# Shaping a nanobody against a DUF3574 protein

The target is a DUF3574 domain-containing protein from Xanthomonadales, possibly one domain of it.

Target sequence: MSRRALARLSLAGTLAALAGCQVEWARDHPLGCRSDEQALLRDTLYFGRAIPGGGEVDETAWQRFDAEVLAPAFPRGYTTLDARGHWLGDGGAPVSEASRLVVIVHARDAASEVALRTVVAAYRERFHQQAVLRERGAVCAAF

Starting nanobody, numbered sequentially along the chain: DVQLQASGGGSVQAGGSLRLSCVASQNISDFLLIGWYRQVPGSQRERVALILPVGIQYAGSVEGRFTISRDNAKNSIYLQMNNLKPEDSAVYYCRAMDDDDYWGQGTQVTVSS

Structure prediction before any mutation:
């Protein structure tokens, strides 16, 4: 083989390998997930701890909700975070409340949707909440 | 819009039984939470018994005496109340909840000593 044939073969192999790696990382999934990642959903539930009419969801009430509702609904796991919510109340006055966030990373399936709706409905019932903010994003996850 | 019609209340002596019924205008299998609540005048409405996908829940004061059940074919929710006490006297309300929240009009239960 001539020097040109060897250089073309080596260059073609090198470019194909580099292009394949970059394409694989960038274009393996609609989200741009790498080949060693899964395209999953992340739902974050924002549980405000102020109770309409006064009072707060204290830690005892939260632990009961966790054990009776969250744990049975998400047996494969979830993460909780302490937070503080801020918004404008009626008349534009600032309002602040303690909040608990629950983060669930899951596949897109019907069972997960029922579980998410169930915990929202149960929280609204138990603590007289008008609504629970639910935020969804698509994520690339590795385990 | 969902309509809930509660019935079966009345007067009974302590130790007696009553069965409450609530008929929904749509399929009750569409709801995530169905149950019974009660209210004494001047107090907040309190939970009595709920059915959720994760299980059945009772207030501690009624556990072992009251049984909640459902009949999807009849679009009905029931509360069997046994060994009634004067403290159980209240207006009883049924509730059905999904993304929206629906209440029945209530039925009076009166338990005399």
């Amino acid at each position: 083989m001539s020097r040109r044939a060897l250089a073309r073969l080596s260059l073609a192999g090198t470019l194909a390998a580099l292009a394949g790696c970059q394409v694989e990382w960038a274009r393996d999934h609609p989200l741009g997930c790498r080949s060693d990642e899964q395209a999953l959903l992340r739902d974050t539930l924002y549980f405000g701890r102020a109770i309409p009419g006064g009072g707060e969801v204290d830690e005892t009430a939260w632990q009961r909700f966790d054990a009776e509702v969250l744990a049975p609904a998400f047996p494969r796991g979830y993460t909780t975070l302490d937070a503080r919510g801020h918004w404008l109340g009626d008349g534009g006055a600032p309002v602040s409340e303690a909040s608990r966030l629950v983060v669930i990373v899951h596949a897109r399936d019907a069972a997960s949707e029922v579980a998410l709706r169930t915990v929202v409905a149960a929280y609204r019932e138990r603590f007289h909440q008008q609504a629970v903010l639910r935020e969804r994003g698509a994520v690339c996850a590795a385990f | 819009d969902v309509q809930l019609q509660a019935s079966g209340g009345g007067s009974v002596q302590a130790g007696g039984s009553l069965r409450l019924s609530c008929v929904a205008s749509q399929n009750i299998s569409d709801f995530l939470l169905i149950g019974w609540y009660r209210q004494v005048p001047g107090s907040q409405r309190e939970r009595v018994a709920l059915i959720l996908p994760v299980g059945i829940q009772y207030a501690g004061s009624v556990e072992g005496r009251f049984t909640i059940s459902r009949d999807n074919a009849k679009n009905s929710i029931y509360l069997q109340m046994n060994n009634l006490k004067p403290e159980d006297s209240a207006v009883y309300y049924c509730r059905a909840m999904d993304d929206d929240d629906y209440w029945g009009q209530g039925t009076q239960v009166t338990v005399s000593s």

All structures and binding outcomes here are predictions, with no experimental measurement behind them.

## Round 1

Problem: How does M97Q, in the binder's CDR3, look for binding?

Solution: Very poor; predicted binding deteriorates sharply. M97 lies against the target's A121 and R124, whereas the glutamine variant has no reliable pose. A polar amide probably suits the alanine methyl and arginine's hydrocarbon stem less well than methionine does.

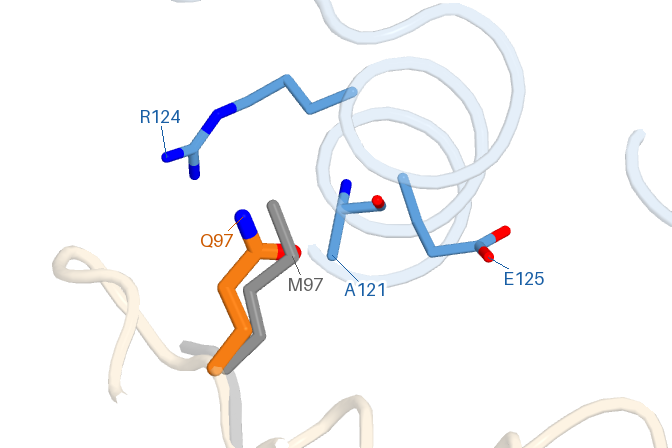
M97Q laid onto the earlier pose, with the old side chain gray, the new one orange and target A121, R124 and E125 blue. Here and below, any dashes link polar atoms that lie close in one sampled model; the text counts only contacts that most of the models share.

## Round 2

Problem: Predict the outcome of the CDR2 swap Q57K on complex formation.

Solution: Complex formation is predicted to be strongly disfavoured. Q57 hydrogen-bonds to the target's R126, and with lysine the binder cannot be placed confidently. Lysine cannot accept a hydrogen bond from arginine, and their positive charges may repel.

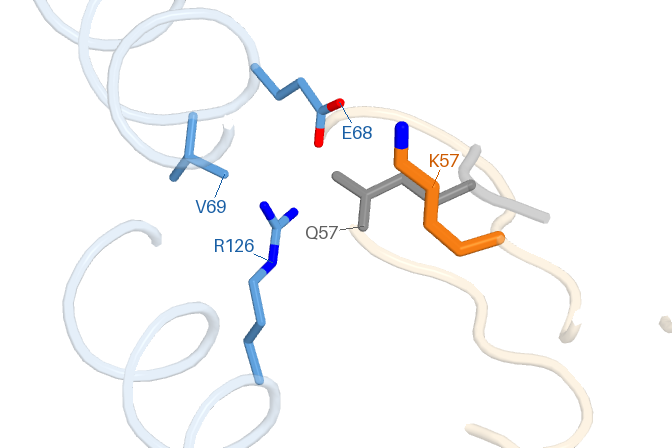
Q57K with target E68, V69 and R126.

## Round 3

Problem: Do L33Y in CDR1, and D99Q and D101Q in CDR3, render the binder less effective?

Solution: Yes, it is predicted to be far less effective. Before the swaps, L33 touches the target's E125, D99 makes a salt bridge to target R117 and a backbone hydrogen bond to R124, and D101 has no steady partner. Afterwards no dependable pose emerges. Added bulk or lost charge could be responsible, but the swaps cannot be judged separately.

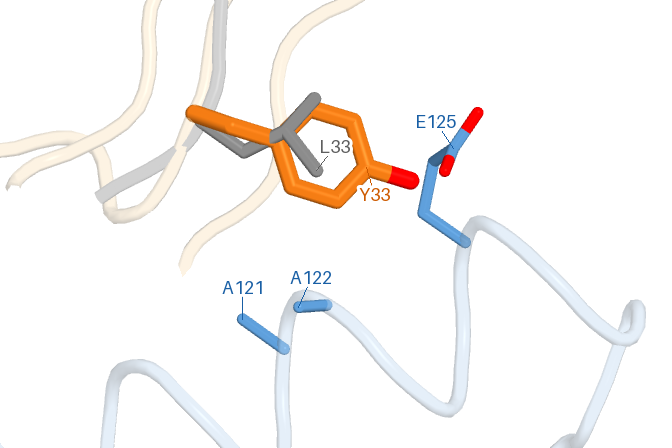
L33Y laid onto the earlier pose, with target A121, A122 and E125.

## Round 4

Problem: Characterise the binding outcome of D98S in CDR3.

Solution: Predicted binding improves. Serine keeps aspartate's backbone hydrogen bond to the target's R124, while the binder's D99 loses its salt bridge to target R117. These contacts do not explain the gain, though thinning a run of four aspartates may ease repulsion within the loop. D98S is carried forward.

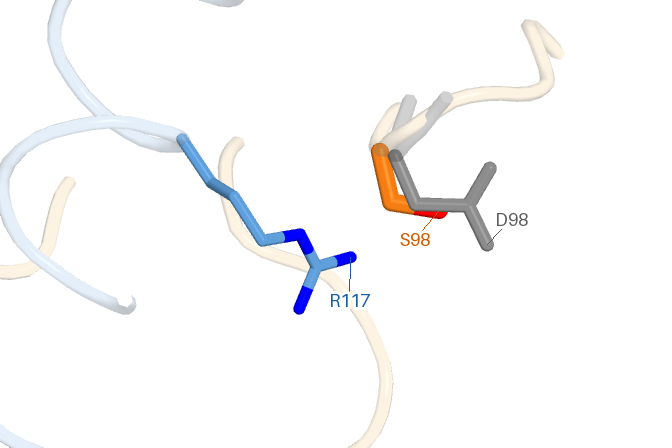
D98S with target R117.

## Round 5

Problem: Is P53I, in CDR2, an upgrade over the best design so far?

Solution: No, it is a large predicted downgrade. P53 rests against the target's V114 and T118; with isoleucine, the binding arrangement becomes uncertain. A bulky, branched side chain may fit poorly against this stretch of helix.

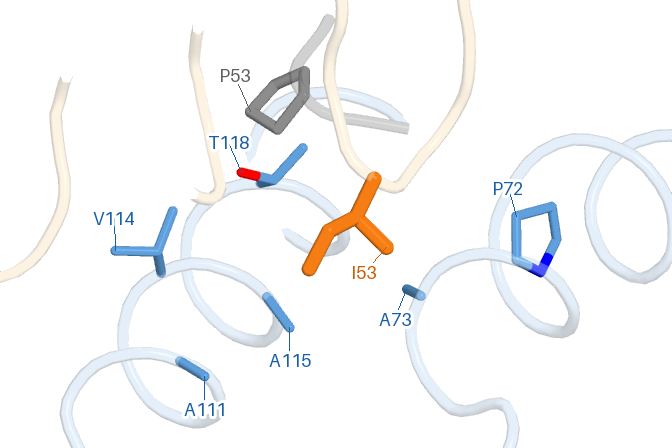
P53I with nearby target residues, including V114, A115 and T118.

## Round 6

Problem: How do Q57S, M97I and S98D together look for binding?

Solution: Very poor; modelled binding falls steeply. The best design so far uses Q57 to hydrogen-bond to target R126, M97 to touch R124 and E125, and the S98 backbone to bond to R124. The variant has no trustworthy pose. Serine may be too short and isoleucine awkwardly branched, while S98D undoes an earlier gain, but their shares are unknown.

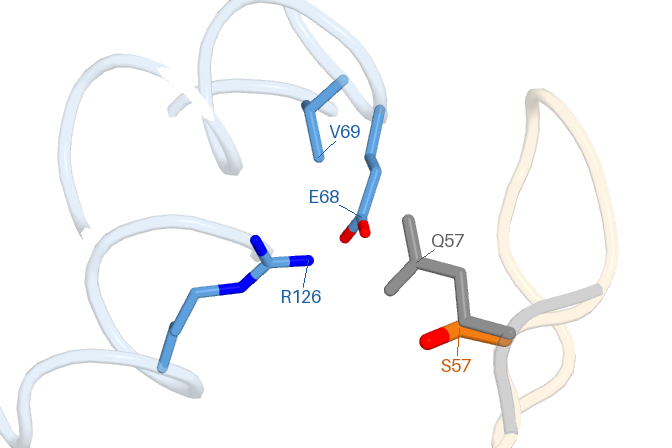
Q57S laid onto the earlier pose, with target E68, V69 and R126.

## Round 7

Problem: Predict the outcome of L32I and L33W in CDR1, plus P53R, on complex formation.

Solution: It is predicted to be heavily disfavoured. Binder residues L32, L33 and P53 originally meet the target at R117, E125 and V114/T118, respectively, but the variant finds no convincing placement. Tryptophan and arginine could crowd the helix, and arginine adds positive charge near target R117. No single swap can be blamed.

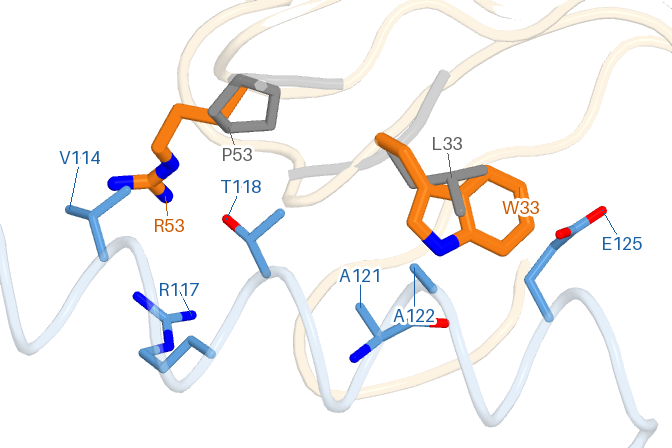
L33W and P53R laid onto the earlier pose, with target residues including V114, R117, T118 and E125.

## Round 8

Problem: Does L33I render the binder less effective?

Solution: No, it is predicted to be more effective. Leucine touches only the target's E125, while isoleucine also reaches A121 and A122, although the binder's L52 loses touch with A122. With size unchanged, branching nearer the backbone seems to fit these small alanines better. L33I is kept alongside D98S.

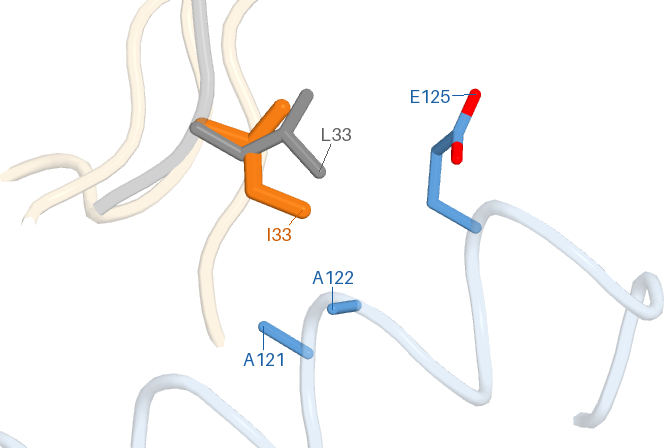
L33I with target A121, A122 and E125.

## Round 9

Problem: Characterise the binding outcome of L32D, Q57K and M97I together.

Solution: Predicted binding is severely impaired. Beforehand, L32 lies against target R117 and A121, Q57 only grazes E68, V69 and R126, and M97 meets R124 and E125. The variant's position is unresolved. Q57K is already damaging alone in round 2, so it may suffice here; replacing a nonpolar contact with aspartate at 32 could add to the cost.

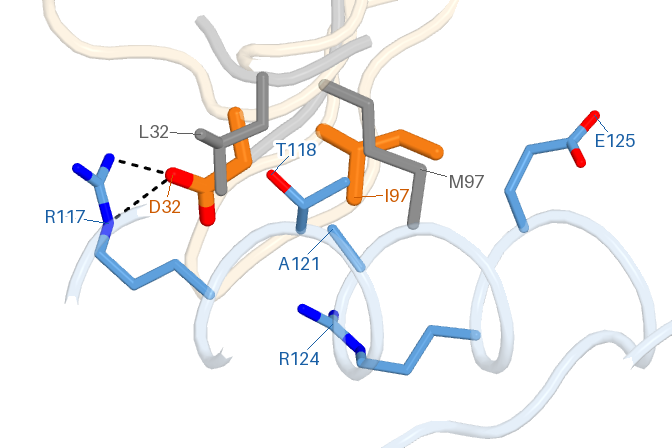
L32D and M97I with target R117, T118, A121, R124 and E125.

## Round 10

Problem: Is the combination of V54I and Q57D in CDR2 with D99P an upgrade?

Solution: No, it is a major predicted downgrade. V54 normally sits against target P72 and A73, Q57 brushes E68, V69 and R126, and D99 bonds through its backbone to R124. With the swaps, no reliable complex emerges. Proline constrains the backbone, aspartate at 57 could repel target E68, and isoleucine adds bulk, but none is tested alone.

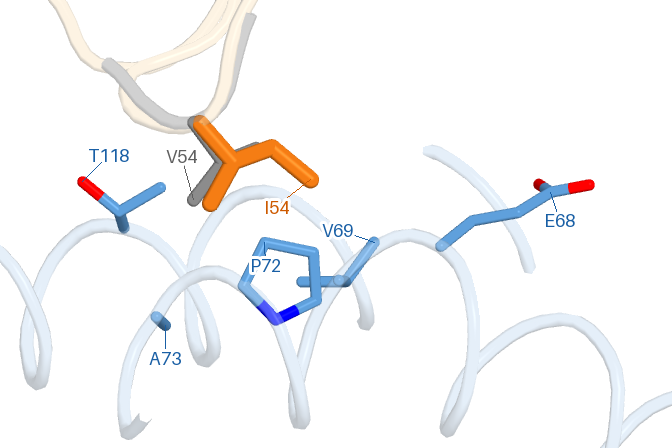
V54I laid onto the earlier pose, with target E68, V69, P72, A73 and T118.

## Round 11

Problem: How does P53N look for binding?

Solution: Unremarkable, with predicted binding about unchanged. Proline touches target V114 and T118; asparagine gives up V114 but hydrogen-bonds to T118. The binder's L52 also reaches T118, and D99 trades its backbone bond to target R124 for a salt bridge to R117. Gains and losses appear to cancel. Unlike isoleucine, asparagine offers the threonine a polar partner, which may explain why it is tolerated. The swap is not retained in this round.

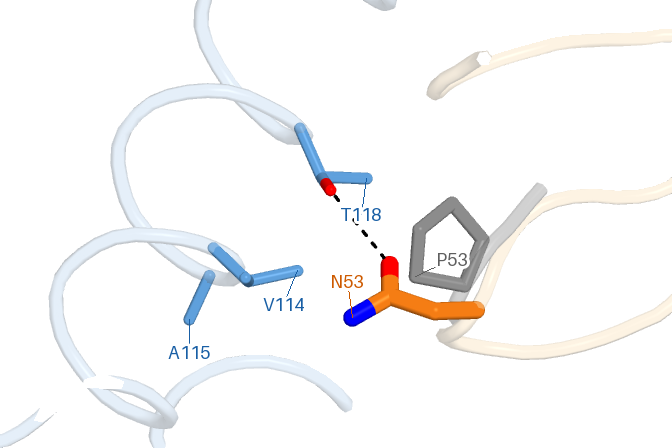
P53N with target V114, A115 and T118.

## Round 12

Problem: Predict the outcome of P53N with the CDR3 swaps R95Y and D101T on complex formation.

Solution: Complex formation is predicted to be favoured. N53 again replaces proline's contacts with a hydrogen bond to target T118. Y95 lies against target E125, where arginine makes a salt bridge, and position 101 still has no steady partner. The binder's L50, L52 and M97 gain contacts with target E125, T118 and A121, respectively, while S98 loses its bond to R124.

Since P53N alone is neutral, the gain probably needs one or both of the other swaps, perhaps through closer packing along the helix. All three are carried forward.

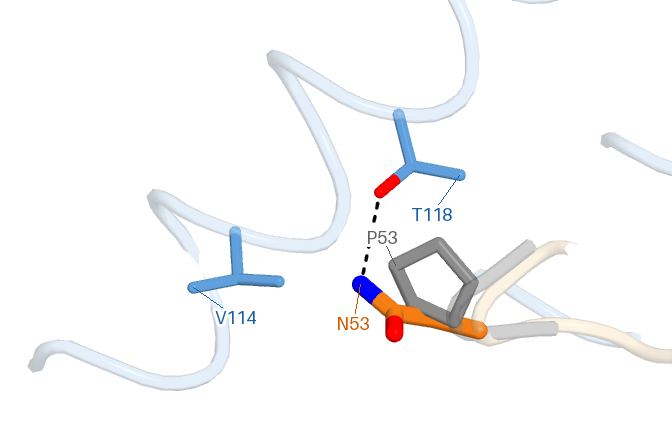
P53N with target V114 and T118.

## Round 13

Problem: Does Y95H render the binder less effective?

Solution: Yes, it is predicted to be much less effective. Histidine keeps tyrosine's contact with target E125 and adds a hydrogen bond, while the binder's Y37 and N53 gain contacts with target E125 and V114, respectively. However, E125 loses its salt bridge to the binder's framework R47 and its contacts with I33 and L50. Histidine, shorter than tyrosine or arginine, may draw the glutamate away from these partners, costing more than one new bond repays.

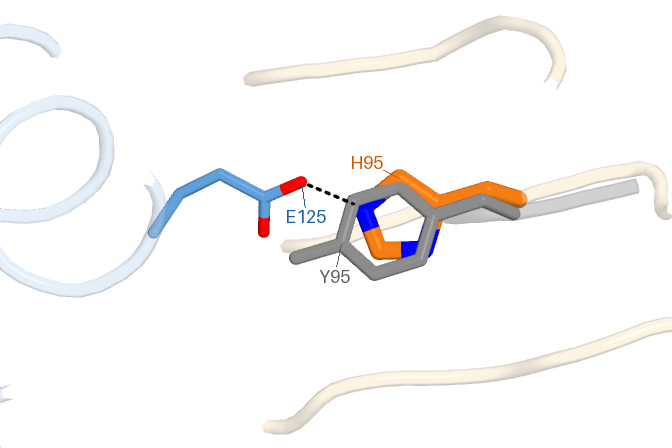
Y95H with target E125.

## Round 14

Problem: Characterise the binding outcome of D99Y.

Solution: Predicted binding is greatly impaired. D99 makes a backbone hydrogen bond to target R124, and the tyrosine variant cannot be positioned with confidence. A backbone bond does not itself require aspartate, so the cause may be the ring's bulk or the loss of negative charge near target R117 and R124.

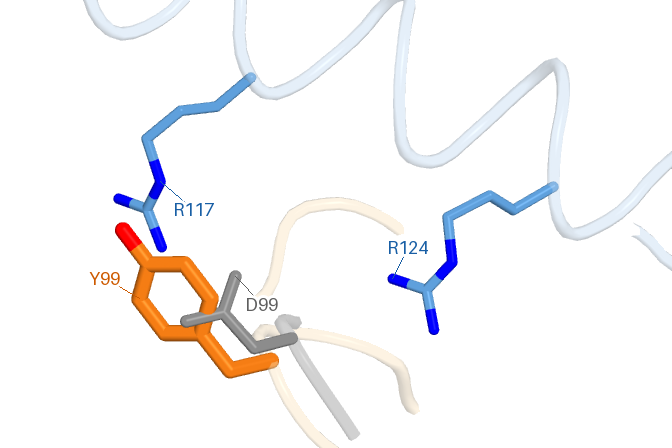
D99Y laid onto the earlier pose, with target R117 and R124.

## Round 15

Problem: Is V54G an upgrade over the best design so far?

Solution: No, it is a steep predicted downgrade. V54 nestles against the target's V69, P72 and A73, whereas glycine leaves the pose uncertain. Removing the side chain probably uncovers this hydrophobic patch and loosens CDR2.

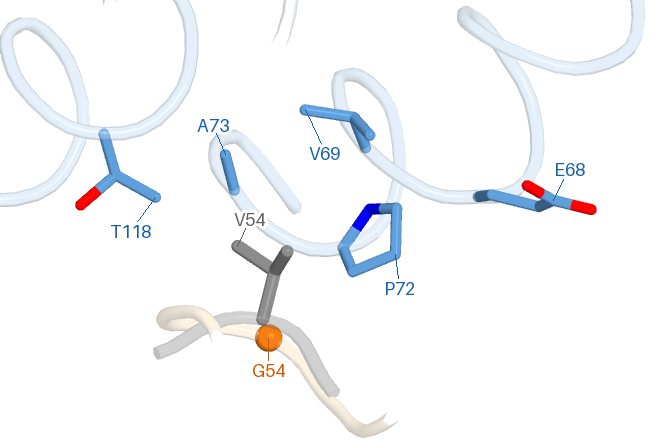
V54G laid onto the earlier pose, with target E68, V69, P72, A73 and T118.

## Round 16

Problem: How does L52F, in CDR2, look for binding?

Solution: Very poor; computed binding drops sharply. L52 fits against target T118 and A122, but phenylalanine yields no dependable arrangement. Both side chains are hydrophobic, which suggests that the rigid ring is the wrong size or shape for this space.

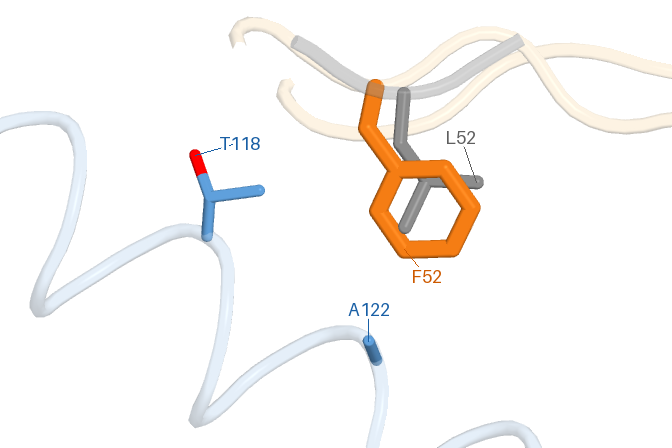
L52F with target T118 and A122.

## Round 17

Problem: Predict the outcome of the CDR2 swap L50F on complex formation.

Solution: It is predicted to leave complex formation essentially unaffected. Phenylalanine touches target E125 just as leucine does, and the binder's N53 gains a contact with target V114. There seems to be room for a ring here but little benefit, so L50 stays.

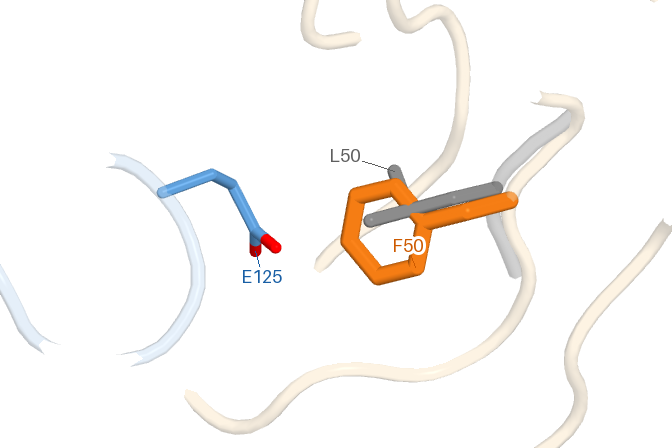
L50F with target E125.

## What the target wants

The best design overall comes from round 12 and carries L33I, P53N, R95Y, D98S and D101T. Its modelled interface is confident, and it is predicted to bind far better than the starting nanobody.

Final sequence: DVQLQASGGGSVQAGGSLRLSCVASQNISDFLIIGWYRQVPGSQRERVALILNVGIQYAGSVEGRFTISRDNAKNSIYLQMNNLKPEDSAVYYCYAMSDDTYWGQGTQVTVSS

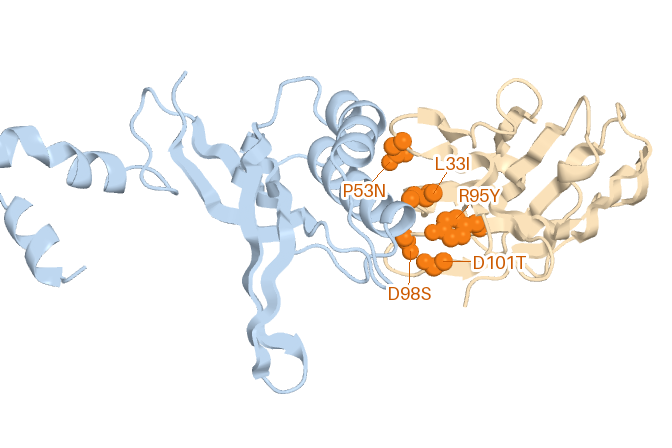
The final complex, with the target pale blue, the binder pale orange and side chains that differ from the start as orange spheres.

The predictions favour a binder that surrounds the target's E125, with a hydrogen bond from Y37, a salt bridge from R47 and packing from I33, L50, Y95 and M97. Along the same target helix, they favour aliphatic side chains: L32 against R117 and A121, isoleucine at 33 against A121, and L52 against T118 and A122. Flexible, nonpolar M97 covers target A121 and R124, while V54 covers the neighbouring patch of V69, P72 and A73.

At the binder's polar positions, the models favour glutamine at 57 facing target R126, aspartate at 99 near R124, and serine over aspartate at 98. Position 53 accepts proline or an asparagine that bonds to target T118, and position 50 accepts leucine or phenylalanine.

The predictions argue against aromatic rings at binder positions 52 and 99, isoleucine at 53, glycine at 54, lysine at 57, glutamine at 97 and histidine at 95. Above all, they favour keeping the group of contacts around target E125 intact over adding one hydrogen bond at its expense.